# Mutants of a nanobody modelled against molybdopterin converting factor subunit 1

The target was molybdopterin converting factor subunit 1 from an unclassified Acidocella, possibly a single domain of it.

Target sequence: MRANAMQVLYFAWLRERIGKSAEELELPPGITTPAGLIAWLRTRGPGYEAAFIEDAKIRCAIDQEFQPLDATLDGAKEIAFFPPMTGG

Starting nanobody (numbered sequentially, not by an antibody scheme): QVQLQESGGGLVQAGGSLRLSCAASGTIFSDYGYGWYRQAPGKQREWVAGITRSGRPAYADFVKGRFTISRDNAKNTVFLQMNSLKPEDTAVYYCNRGSVSGSPYKDPWGKGTQVTVSS

The two are predicted to dock like this:
Amino acid sequence: MRANAMQVLYFAWLRERIGKSAEELELPPGITTPAGLIAWLRTRGPGYEAAFIEDAKIRCAIDQEFQPLDATLDGAKEIAFFPPMTGG
Amino acid sequence: QVQLQESGGGLVQAGGSLRLSCAASGTIFSDYGYGWYRQAPGKQREWVAGITRSGRPAYADFVKGRFTISRDNAKNTVFLQMNSLKPEDTAVYYCNRGSVSGSPYKDPWGKGTQVTVSS
């Protein structure tokens, strides 16, 4: 049996609202995308709800590659969440 | 100590509906989010739906609009309306309270409520 443990990293104002820079989560089945993970995290505490209030303001990288929020988490070991860049 | 009591399960034919309830005590109900999970024999407990303390719902992908989570803070109760039930929805359903981020303890699981969907 394979545990679906994942390292989750939070940057910038996401980190401040959540109150941690990183955590390891064992994701229950039923959470298959970054959007799904965000939705579940909102229900886990007020820091997550405040950080993830708008999906449009959230970007992610899965295993250090930028991905859309509807990408698969299957096989992923790490996901980072951060705000979008405004310039560049 | 929080206590959660699930009810409303039963036997239903495919295509049918059930409404589950999760009554909470020993807690300030309105301060927390809650979630529904399910576990079929031989499988891991999986997330089904969640609701934030402000009432924002969230669903696992397999739900596909068939279930609706809600809460009634006056009754200290979380509900799961399950429509269009399929045999693969057969499981024991549990509710659980969200925790403050980084809490070292998980609340205990209740006994759950059995949902059985016949083909």
């Amino acid at each position: 049996m394979r545990a679906n443990a994942m390292q989750v990293l939070y940057f910038a104002w996401l980190r401040e609202r959540i109150g941690k820079s990183a955590e390891e989560l064992e994701l229950p089945p039923g959470i298959t995308t970054p959007a799904g993970l965000i939705a579940w995290l909102r229900t886990r505490g007020p820091g997550y709800e405040a950080a993830f209030i708008e999906d449009a303001k959230i970007r992610c990288a899965i295993d250090q590659e930028f991905q859309p929020l509807d990408a698969t988490l299957d096989g992923a070991k790490e996901i980072a969440f951060f705000p979008p860049m405004t310039g560049g | 100590q929080v206590q959660l009591q699930e009810s409303g399960g039963g036997l239903v034919q495919a295509g049918g509906s059930l409404r589950l309830s999760c009554a909470a005590s020993g807690t300030i109900f309105s301060d927390y989010g809650y979630g529904w999970y399910r576990q079929a024999p031989g499988k891991q407990r999986e997330w089904v739906a969640g609701i934030t303390r402000s009432g924002r719902p969230a669903y696992a992908d397999f739900v596909k609009g068939r279930f609706t989570i809600s809460r009634d803070n006056a009754k200290n109760t979380v509900f799961l309306q399950m429509n269009s039930l399929k045999p693969e929805d057969t499981a024991v359903y549990y509710c659980n309270r969200g925790s403050v981020s980084g809490s070292p303890y998980k609340d205990p699981w209740g006994k759950g409520t059995q949902v059985t969907v016949s083909s």

All structures and outcomes reflect a model's prediction of the interface, not laboratory measurement.

## 1. Ile51Gln/Ser101Phe

Binding was examined for Ile51Gln/Ser101Phe, and the predicted result was a large loss relative to the starting design, the initial template. In the binder, Ile51 (CDR2) had only grazed target Thr43, and Ser101 (CDR3) target Ile18 and Lys20. The mutant could not be placed reliably, so these faint contacts left the loss unexplained.

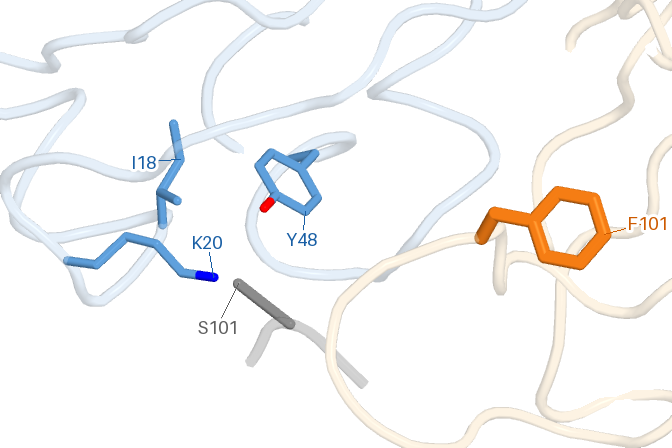
Ser101Phe overlaid on the template's pose near target Ile18, Lys20 and Tyr48, with the old side chain gray, the new one orange and target residues blue. These views use one predicted model apiece and draw its polar contacts as dashes; some don't hold up in repeat predictions, and the text doesn't count them.

## 2. Ile51Thr/Ser101Asp

With Ile51Thr/Ser101Asp, binding was expected to decrease sharply relative to the template. Aspartate might have paired with target Lys20, but no dependable pose emerged. Like the first mutant, this one put a polar residue at position 51, possibly disturbing the nanobody's own packing, although position 101 could equally have been responsible.

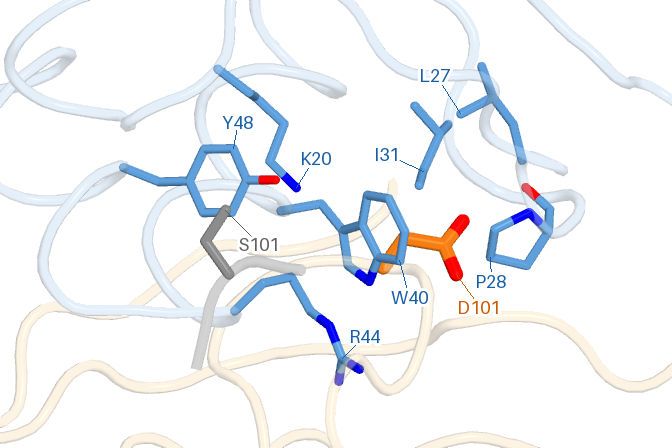
Ser101Asp overlaid on the template's pose, with target Lys20, Trp40, Arg44 and Tyr48.

## 3. Gly33Arg/Tyr34Ser/Gly102Asn

Predicted binding after Gly33Arg/Tyr34Ser/Gly102Asn deteriorated greatly. The two original CDR1 residues had lain at the edge of target Thr43, and Gly102 in CDR3 had brushed target Lys20. The mutant's position was unresolved. Replacing two glycines and removing an aromatic ring may have altered the loop shapes.

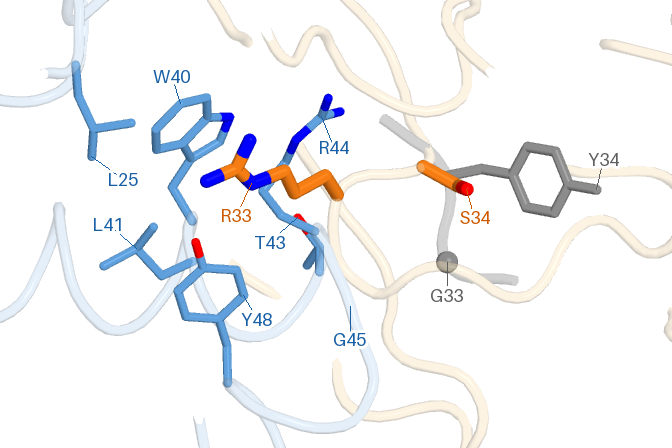
Gly33Arg/Tyr34Ser overlaid on the template's pose, with target Trp40, Thr43, Arg44 and Gly45.

## 4. Thr52Leu/Ser54Thr

Introducing Thr52Leu/Ser54Thr gave much looser predicted binding. In CDR2, Thr52 had rested against target Arg42, Thr43 and Glu49, and both it and Ser54 had hydrogen-bonded to Glu49. No reliable pose was obtained. Leucine cannot donate a side-chain hydrogen bond and threonine adds a methyl group, so the pair plausibly suited this carboxylate less well.

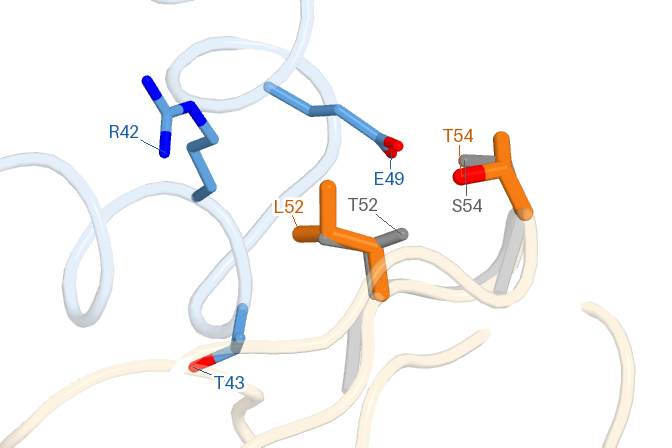
Thr52Leu/Ser54Thr overlaid on the template's pose, with target Arg42, Thr43 and Glu49.

## 5. Arg56Glu/Ser101Gly

Once Arg56Glu/Ser101Gly was introduced, the modelled interaction strengthened, and this mutant became the template. Arg56 in CDR2 had hydrogen-bonded to the backbone of target Ile53 but lay against the like-charged target Arg42. Glu56 formed a salt bridge with Arg42 instead, while Gly101 made no persistent contact. Binder Arg53 also paired with target Glu49, against which Thr52 no longer packed. Better charge matching was a plausible cause, though not separable from the glycine's effect.

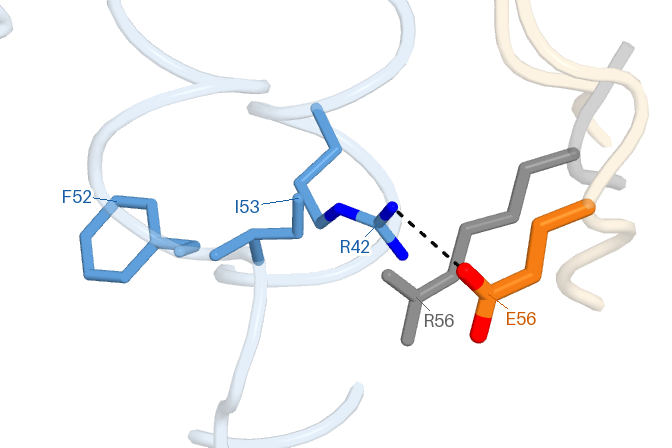
Arg56Glu with target Arg42, Phe52 and Ile53.

## 6. Val100Pro/Ser103Asn

For Val100Pro/Ser103Asn, the predicted result was a large gain in binding over the template, and both mutations were carried forward. Position 100 shifted from grazing target Pro46 to grazing target Arg44 and Tyr48. Ser103 had scarcely reached Arg44, whereas Asn103 lay against target Glu26.

Neighbouring CDR3 residues also engaged. The Ser99 backbone gained a hydrogen bond to Arg44, Gly102 bonded backbone to backbone with Glu26, and Pro104 settled against Glu26. This suggested that the loop had been reshaped to meet the target's strand, perhaps helped by proline's rigidity.

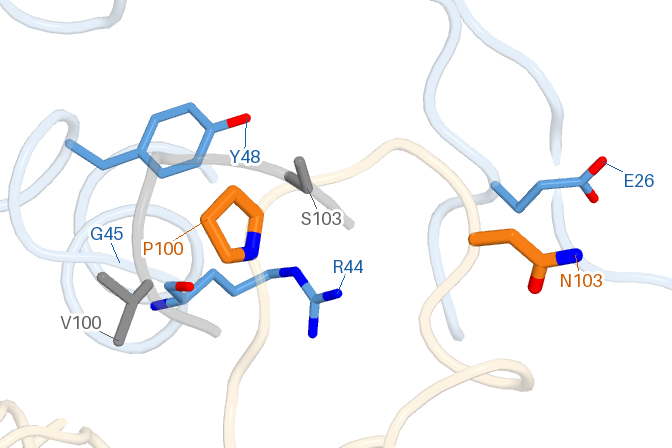
Val100Pro/Ser103Asn, with the previous binder overlaid on the new pose, near target Glu26, Arg44 and Tyr48.

## 7. Arg53Ser/Lys106Asp

With Arg53Ser/Lys106Asp, binding was expected to decrease relative to the template. The salt bridge from binder Arg53 to target Glu49 gave way to a hydrogen bond from serine. Position 106 in CDR3 had no lasting target contact with either charge, yet Asn103 and Pro104 lost their packing against target Glu26. Either the lost ion pair or an indirect shift in CDR3 could have been responsible.

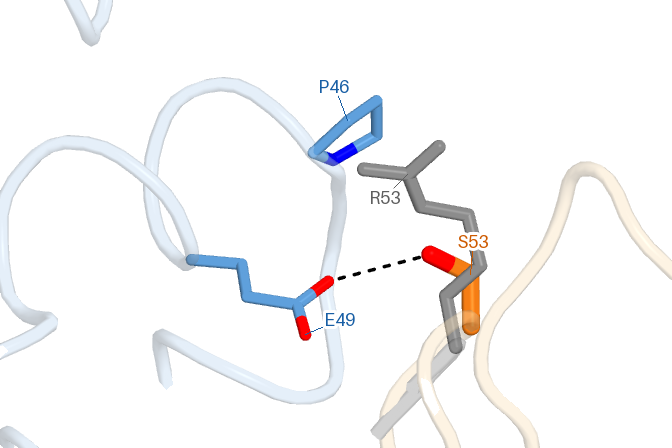
Arg53Ser with target Pro46 and Glu49.

## 8. Glu56Arg/Gly98Met/Pro104Tyr

Computed binding after Glu56Arg/Gly98Met/Pro104Tyr deteriorated. Glu56 by now only brushed target Arg42, and arginine restored both the like-charge contact and the bond to the target's Ile53 backbone. In CDR3, Met98 pressed against target Trp40, Thr43 and Arg44, where glycine had made little contact. Tyr104 added target Pro28 to proline's contacts with Glu26 and Trp40.

However, the binder lost the Arg53 salt bridge and a Ser54 backbone bond to target Glu49, along with the backbone pairing of Ser99 with Arg44. Added packing thus did not guarantee a better prediction.

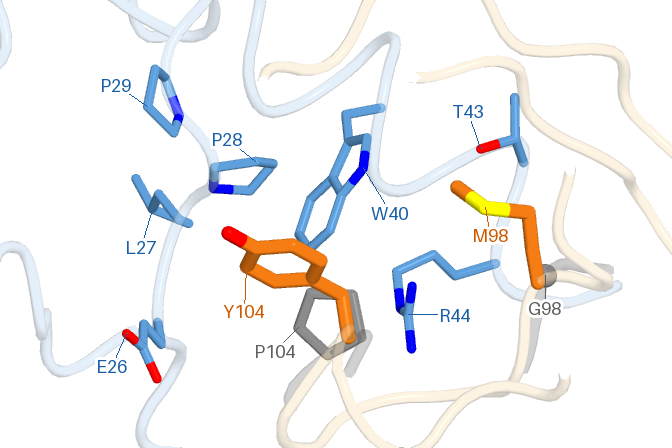
Pro104Tyr and Gly98Met with target Glu26, Pro28, Trp40, Thr43 and Arg44.

## 9. Gly33Pro/Ser99Thr

Introducing Gly33Pro/Ser99Thr led to looser modelled binding. Pro33 lay against target Thr43, Arg44 and Gly45, where glycine had only skimmed Thr43. Thr99 kept serine's backbone bonds to Arg44. Framework Trp47 gained contact with target Ala39, but binder Arg53 lost its salt bridge to target Glu49. The extra bulk may have nudged the binder off its preferred position.

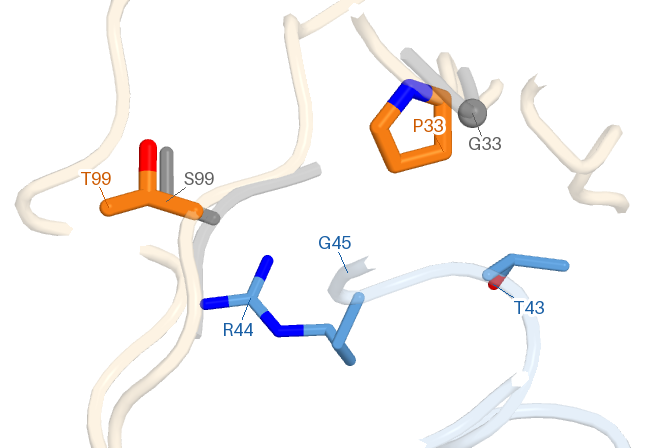
Gly33Pro/Ser99Thr with target Thr43, Arg44 and Gly45.

## 10. Thr52Glu/Ala58Tyr

Once Thr52Glu/Ala58Tyr was introduced, the predicted interaction weakened greatly, and no dependable pose remained. Glu52 replaced a hydrogen-bond donor to target Glu49 with a like charge. Tyr58 put a large ring where the CDR2 alanine had fitted against target Ala39. Repulsion and crowding were both plausible.

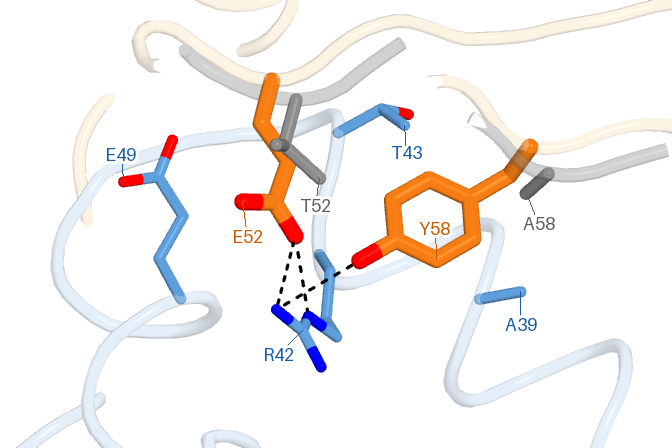
Thr52Glu/Ala58Tyr with target Ala39, Arg42, Thr43 and Glu49.

## 11. Tyr34Pro/Ser99Pro/Pro100Ser

For Tyr34Pro/Ser99Pro/Pro100Ser, the predicted result was a large loss of binding relative to the template. Pro99, which has no backbone NH, touched target Arg44 without serine's hydrogen bonds, and positions 34 and 100 lost their slight contacts. Although binder Trp47 reached target Ala39, the binder's Arg53, Ala60 and Gly102 lost their interactions with target Glu49, Gly30 and Glu26, respectively. A disrupted CDR3 backbone probably contributed.

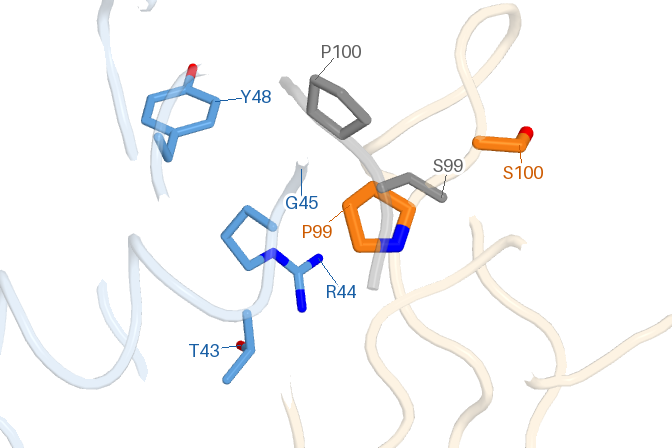
Ser99Pro/Pro100Ser with target Thr43, Arg44, Gly45 and Tyr48.

## 12. Ile51Leu/Asp107Leu

With Ile51Leu/Asp107Leu, binding was expected to fall far below that of the template. Ile51 had made only marginal contact with target Thr43, but Asp107 in CDR3 had formed a salt bridge with target Arg44, which leucine cannot do. The mutant had no reliable pose. The missing charge was a reasonable explanation, although every mutant altering Ile51 had fared badly, even with this hydrophobic replacement.

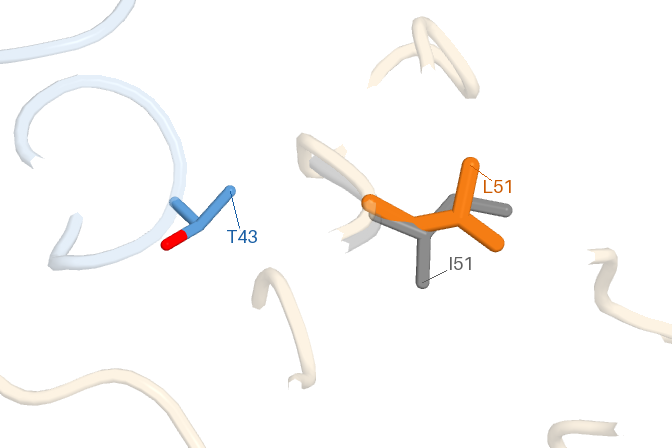
Ile51Leu with target Thr43.

## 13. Ala58Leu/Asn103Ala/Tyr105Trp

Predicted binding after Ala58Leu/Asn103Ala/Tyr105Trp deteriorated markedly. Leu58 still met target Ala39, while Ala103 gave up asparagine's contact with target Glu26 and only brushed target Arg44. Trp105 packed against and hydrogen-bonded to Glu26, where tyrosine had made no stable contact. Binder Pro104 nevertheless left Glu26, and framework Ala60 left target Gly30, suggesting that the larger side chains or the loss of asparagine had shifted the fit.

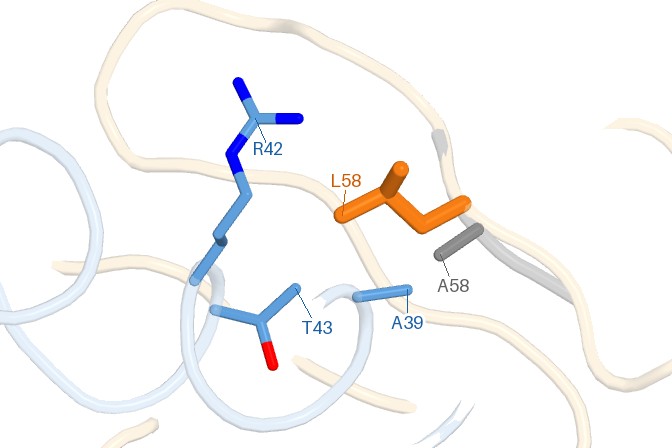
Ala58Leu with target Ala39, Arg42 and Thr43.

## 14. Glu56Arg/Ala58Gly/Pro104Tyr

Introducing Glu56Arg/Ala58Gly/Pro104Tyr gave tighter predicted binding, and this mutant became the template. Arg56 again bonded to the target's Ile53 backbone despite lying against target Arg42, and Tyr104 covered target Glu26, Pro28 and Trp40. Gly58 drew back from target Ala39, which binder Trp47 now contacted, and Tyr105 gained packing against Glu26.

The same polar contacts of binder Arg53, Ser54 and Ser99 were lost as in mutant 8, so their loss alone could not explain that result. The two mutants differed only at positions 58 and 98. Glycine at both was therefore preferred to Ala58 with Met98, possibly because it allowed a closer approach to the target helix.

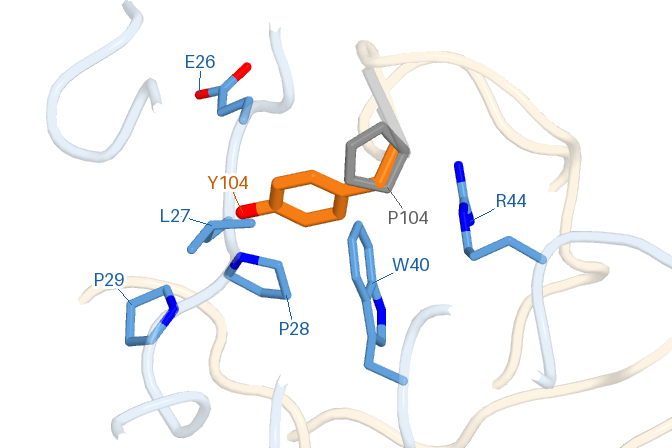
Pro104Tyr with target Glu26, Pro28, Trp40 and Arg44.

## 15. Gly50Asn/Tyr104His

Once Gly50Asn/Tyr104His was introduced, the modelled interaction weakened severely. In CDR2, glycine had hardly touched target Thr43, whereas Asn50 hydrogen-bonded to it and to the target backbone at Ala39 and Trp40. His104, however, lost tyrosine's packing and merely grazed target Arg44. Binder Thr52 left Thr43, and the backbone bonds from Ser99 to Arg44 and Gly102 to target Glu26 disappeared. The new bonds apparently could not offset the loosening of CDR3.

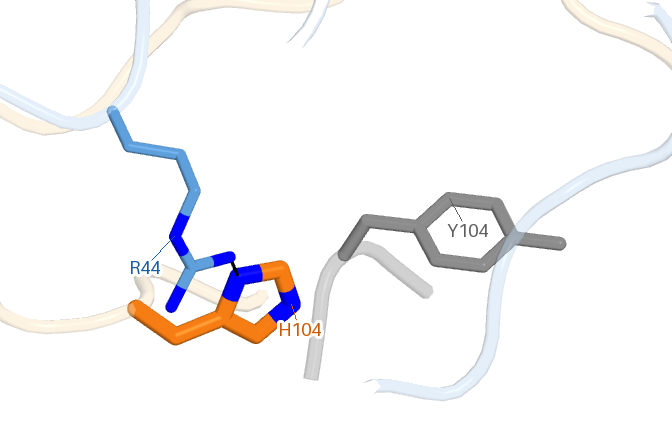
Gly50Asn/Tyr104His at position 104, with the previous binder overlaid on the new pose, near target Arg44.

## 16. Pro100Asp/Gly101Ser

For Pro100Asp/Gly101Ser, the predicted result was approximate parity in binding with the template, which was retained. Asp100 made backbone hydrogen bonds to target Lys20 and Arg44 and rested against target Tyr48, where proline had made only light contact. Ser101 brushed Arg44 alone, whereas glycine had also skimmed target Lys20, Glu23, Leu25 and Tyr48. Gains and losses may have cancelled, and proline was evidently not essential here.

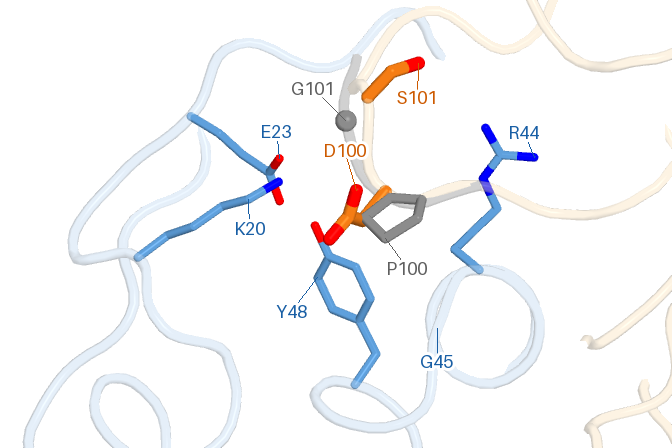
Pro100Asp/Gly101Ser with target Lys20, Glu23, Arg44 and Tyr48.

## 17. Arg53Lys/Tyr105Ile/Asp107Phe

With Arg53Lys/Tyr105Ile/Asp107Phe, binding was expected to decrease steeply relative to the template. Arg53 had been only loosely near target Pro46 and Glu49, but Tyr105 had lain against target Glu26 and Asp107 had paired with target Arg44. The mutant could not be positioned with confidence. As in mutant 12, a hydrophobic residue had replaced Asp107, consistent with a role for its charge without isolating it.

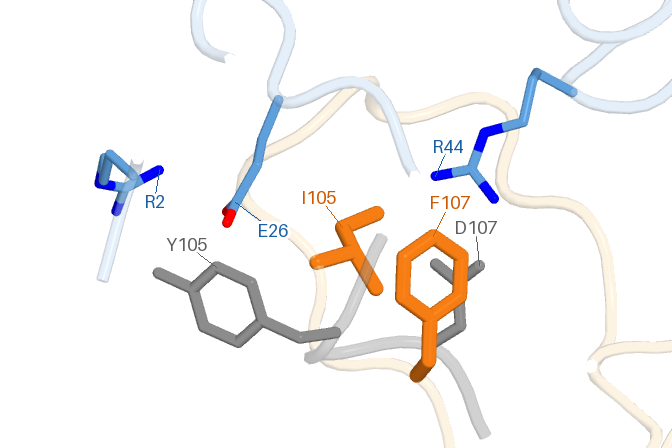
Tyr105Ile/Asp107Phe overlaid on the template's pose, with target Arg2, Glu26 and Arg44.

## 18. Ser54Tyr/Gly98Ser/Tyr104Gln

Computed binding after Ser54Tyr/Gly98Ser/Tyr104Gln deteriorated greatly. Tyr54 exchanged serine's hydrogen bond to target Glu49 for packing. Ser98 hydrogen-bonded to target Thr43 and pressed against target Arg44, but Gln104 kept none of tyrosine's contacts. Binder Gly102 and Tyr105 disengaged from target Glu26, and the Asp107 salt bridge broke. As with Met98, filling the space beside Thr43 coincided with lost CDR3 interactions.

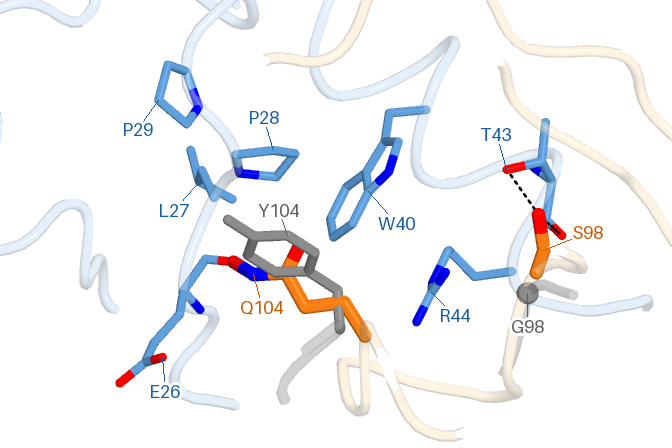
Tyr104Gln and Gly98Ser with target Glu26, Pro28, Trp40, Thr43 and Arg44.

## 19. Ser54Asn/Gly101Ser/Tyr104Phe

Introducing Ser54Asn/Gly101Ser/Tyr104Phe gave looser predicted binding. Asn54 lost the hydrogen bond to target Glu49, although binder Arg53 regained its salt bridge there, and Ser101 again only brushed target Arg44. Phe104 kept contact with target Pro28 and Trp40 but not Glu26. The binder also lost Thr52 packing against target Thr43, the Gly102 backbone bond and the Asp107 salt bridge. Tyrosine's hydroxyl may have helped to seat CDR3, but the accompanying mutations prevented a firm assignment.

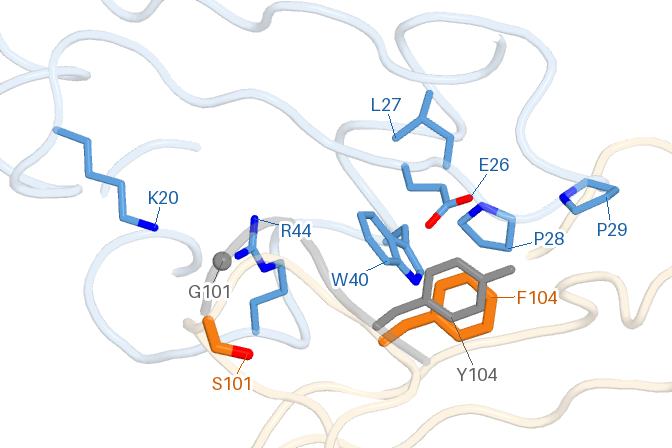
Tyr104Phe and Gly101Ser with target Lys20, Glu26, Pro28, Trp40 and Arg44.

## Best design and preferences of the target

Mutant 14 was the best design overall, with a confidently modelled interface and predicted binding far better than at the start. It carried Ala58Gly/Val100Pro/Ser101Gly/Ser103Asn/Pro104Tyr, position 56 having returned to arginine.

Final sequence: QVQLQESGGGLVQAGGSLRLSCAASGTIFSDYGYGWYRQAPGKQREWVAGITRSGRPGYADFVKGRFTISRDNAKNTVFLQMNSLKPEDTAVYYCNRGSPGGNYYKDPWGKGTQVTVSS

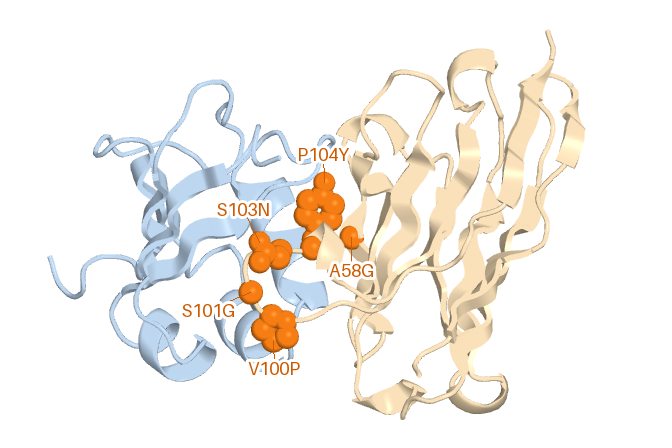
The final complex, with the target pale blue, the binder pale orange and side chains differing from the start shown as orange spheres.

The predictions favored a binder that covered the target's Pro28 to Ile31 loop and Trp40 with its framework, using aromatic Tyr37 and Trp47 supported by Gln44, Glu46 and Ala60. These positions were never varied. In CDR2, they favored small hydroxyl residues, Thr52 and Ser54, for target Glu49. Either charge was workable at binder position 56, where arginine reached the target's Ile53 backbone.

In CDR3, the predictions favored tyrosine at 104 against target Glu26, Pro28 and Trp40, with Tyr105 alongside Glu26. They also favored an acidic residue at 107 for target Arg44, and a loop shape that allowed backbone bonds from Ser99 to Arg44 and from Gly102 to Glu26.

The changes to avoid, all inferred from combined mutations, were replacing Ile51 or Tyr104, putting proline at 99, and removing the hydrogen bonds to target Glu49 or the charge of Asp107. Added bulk at binder positions 33, 50, 58 and 98, facing the target helix, was also disfavored, even when it created new contacts.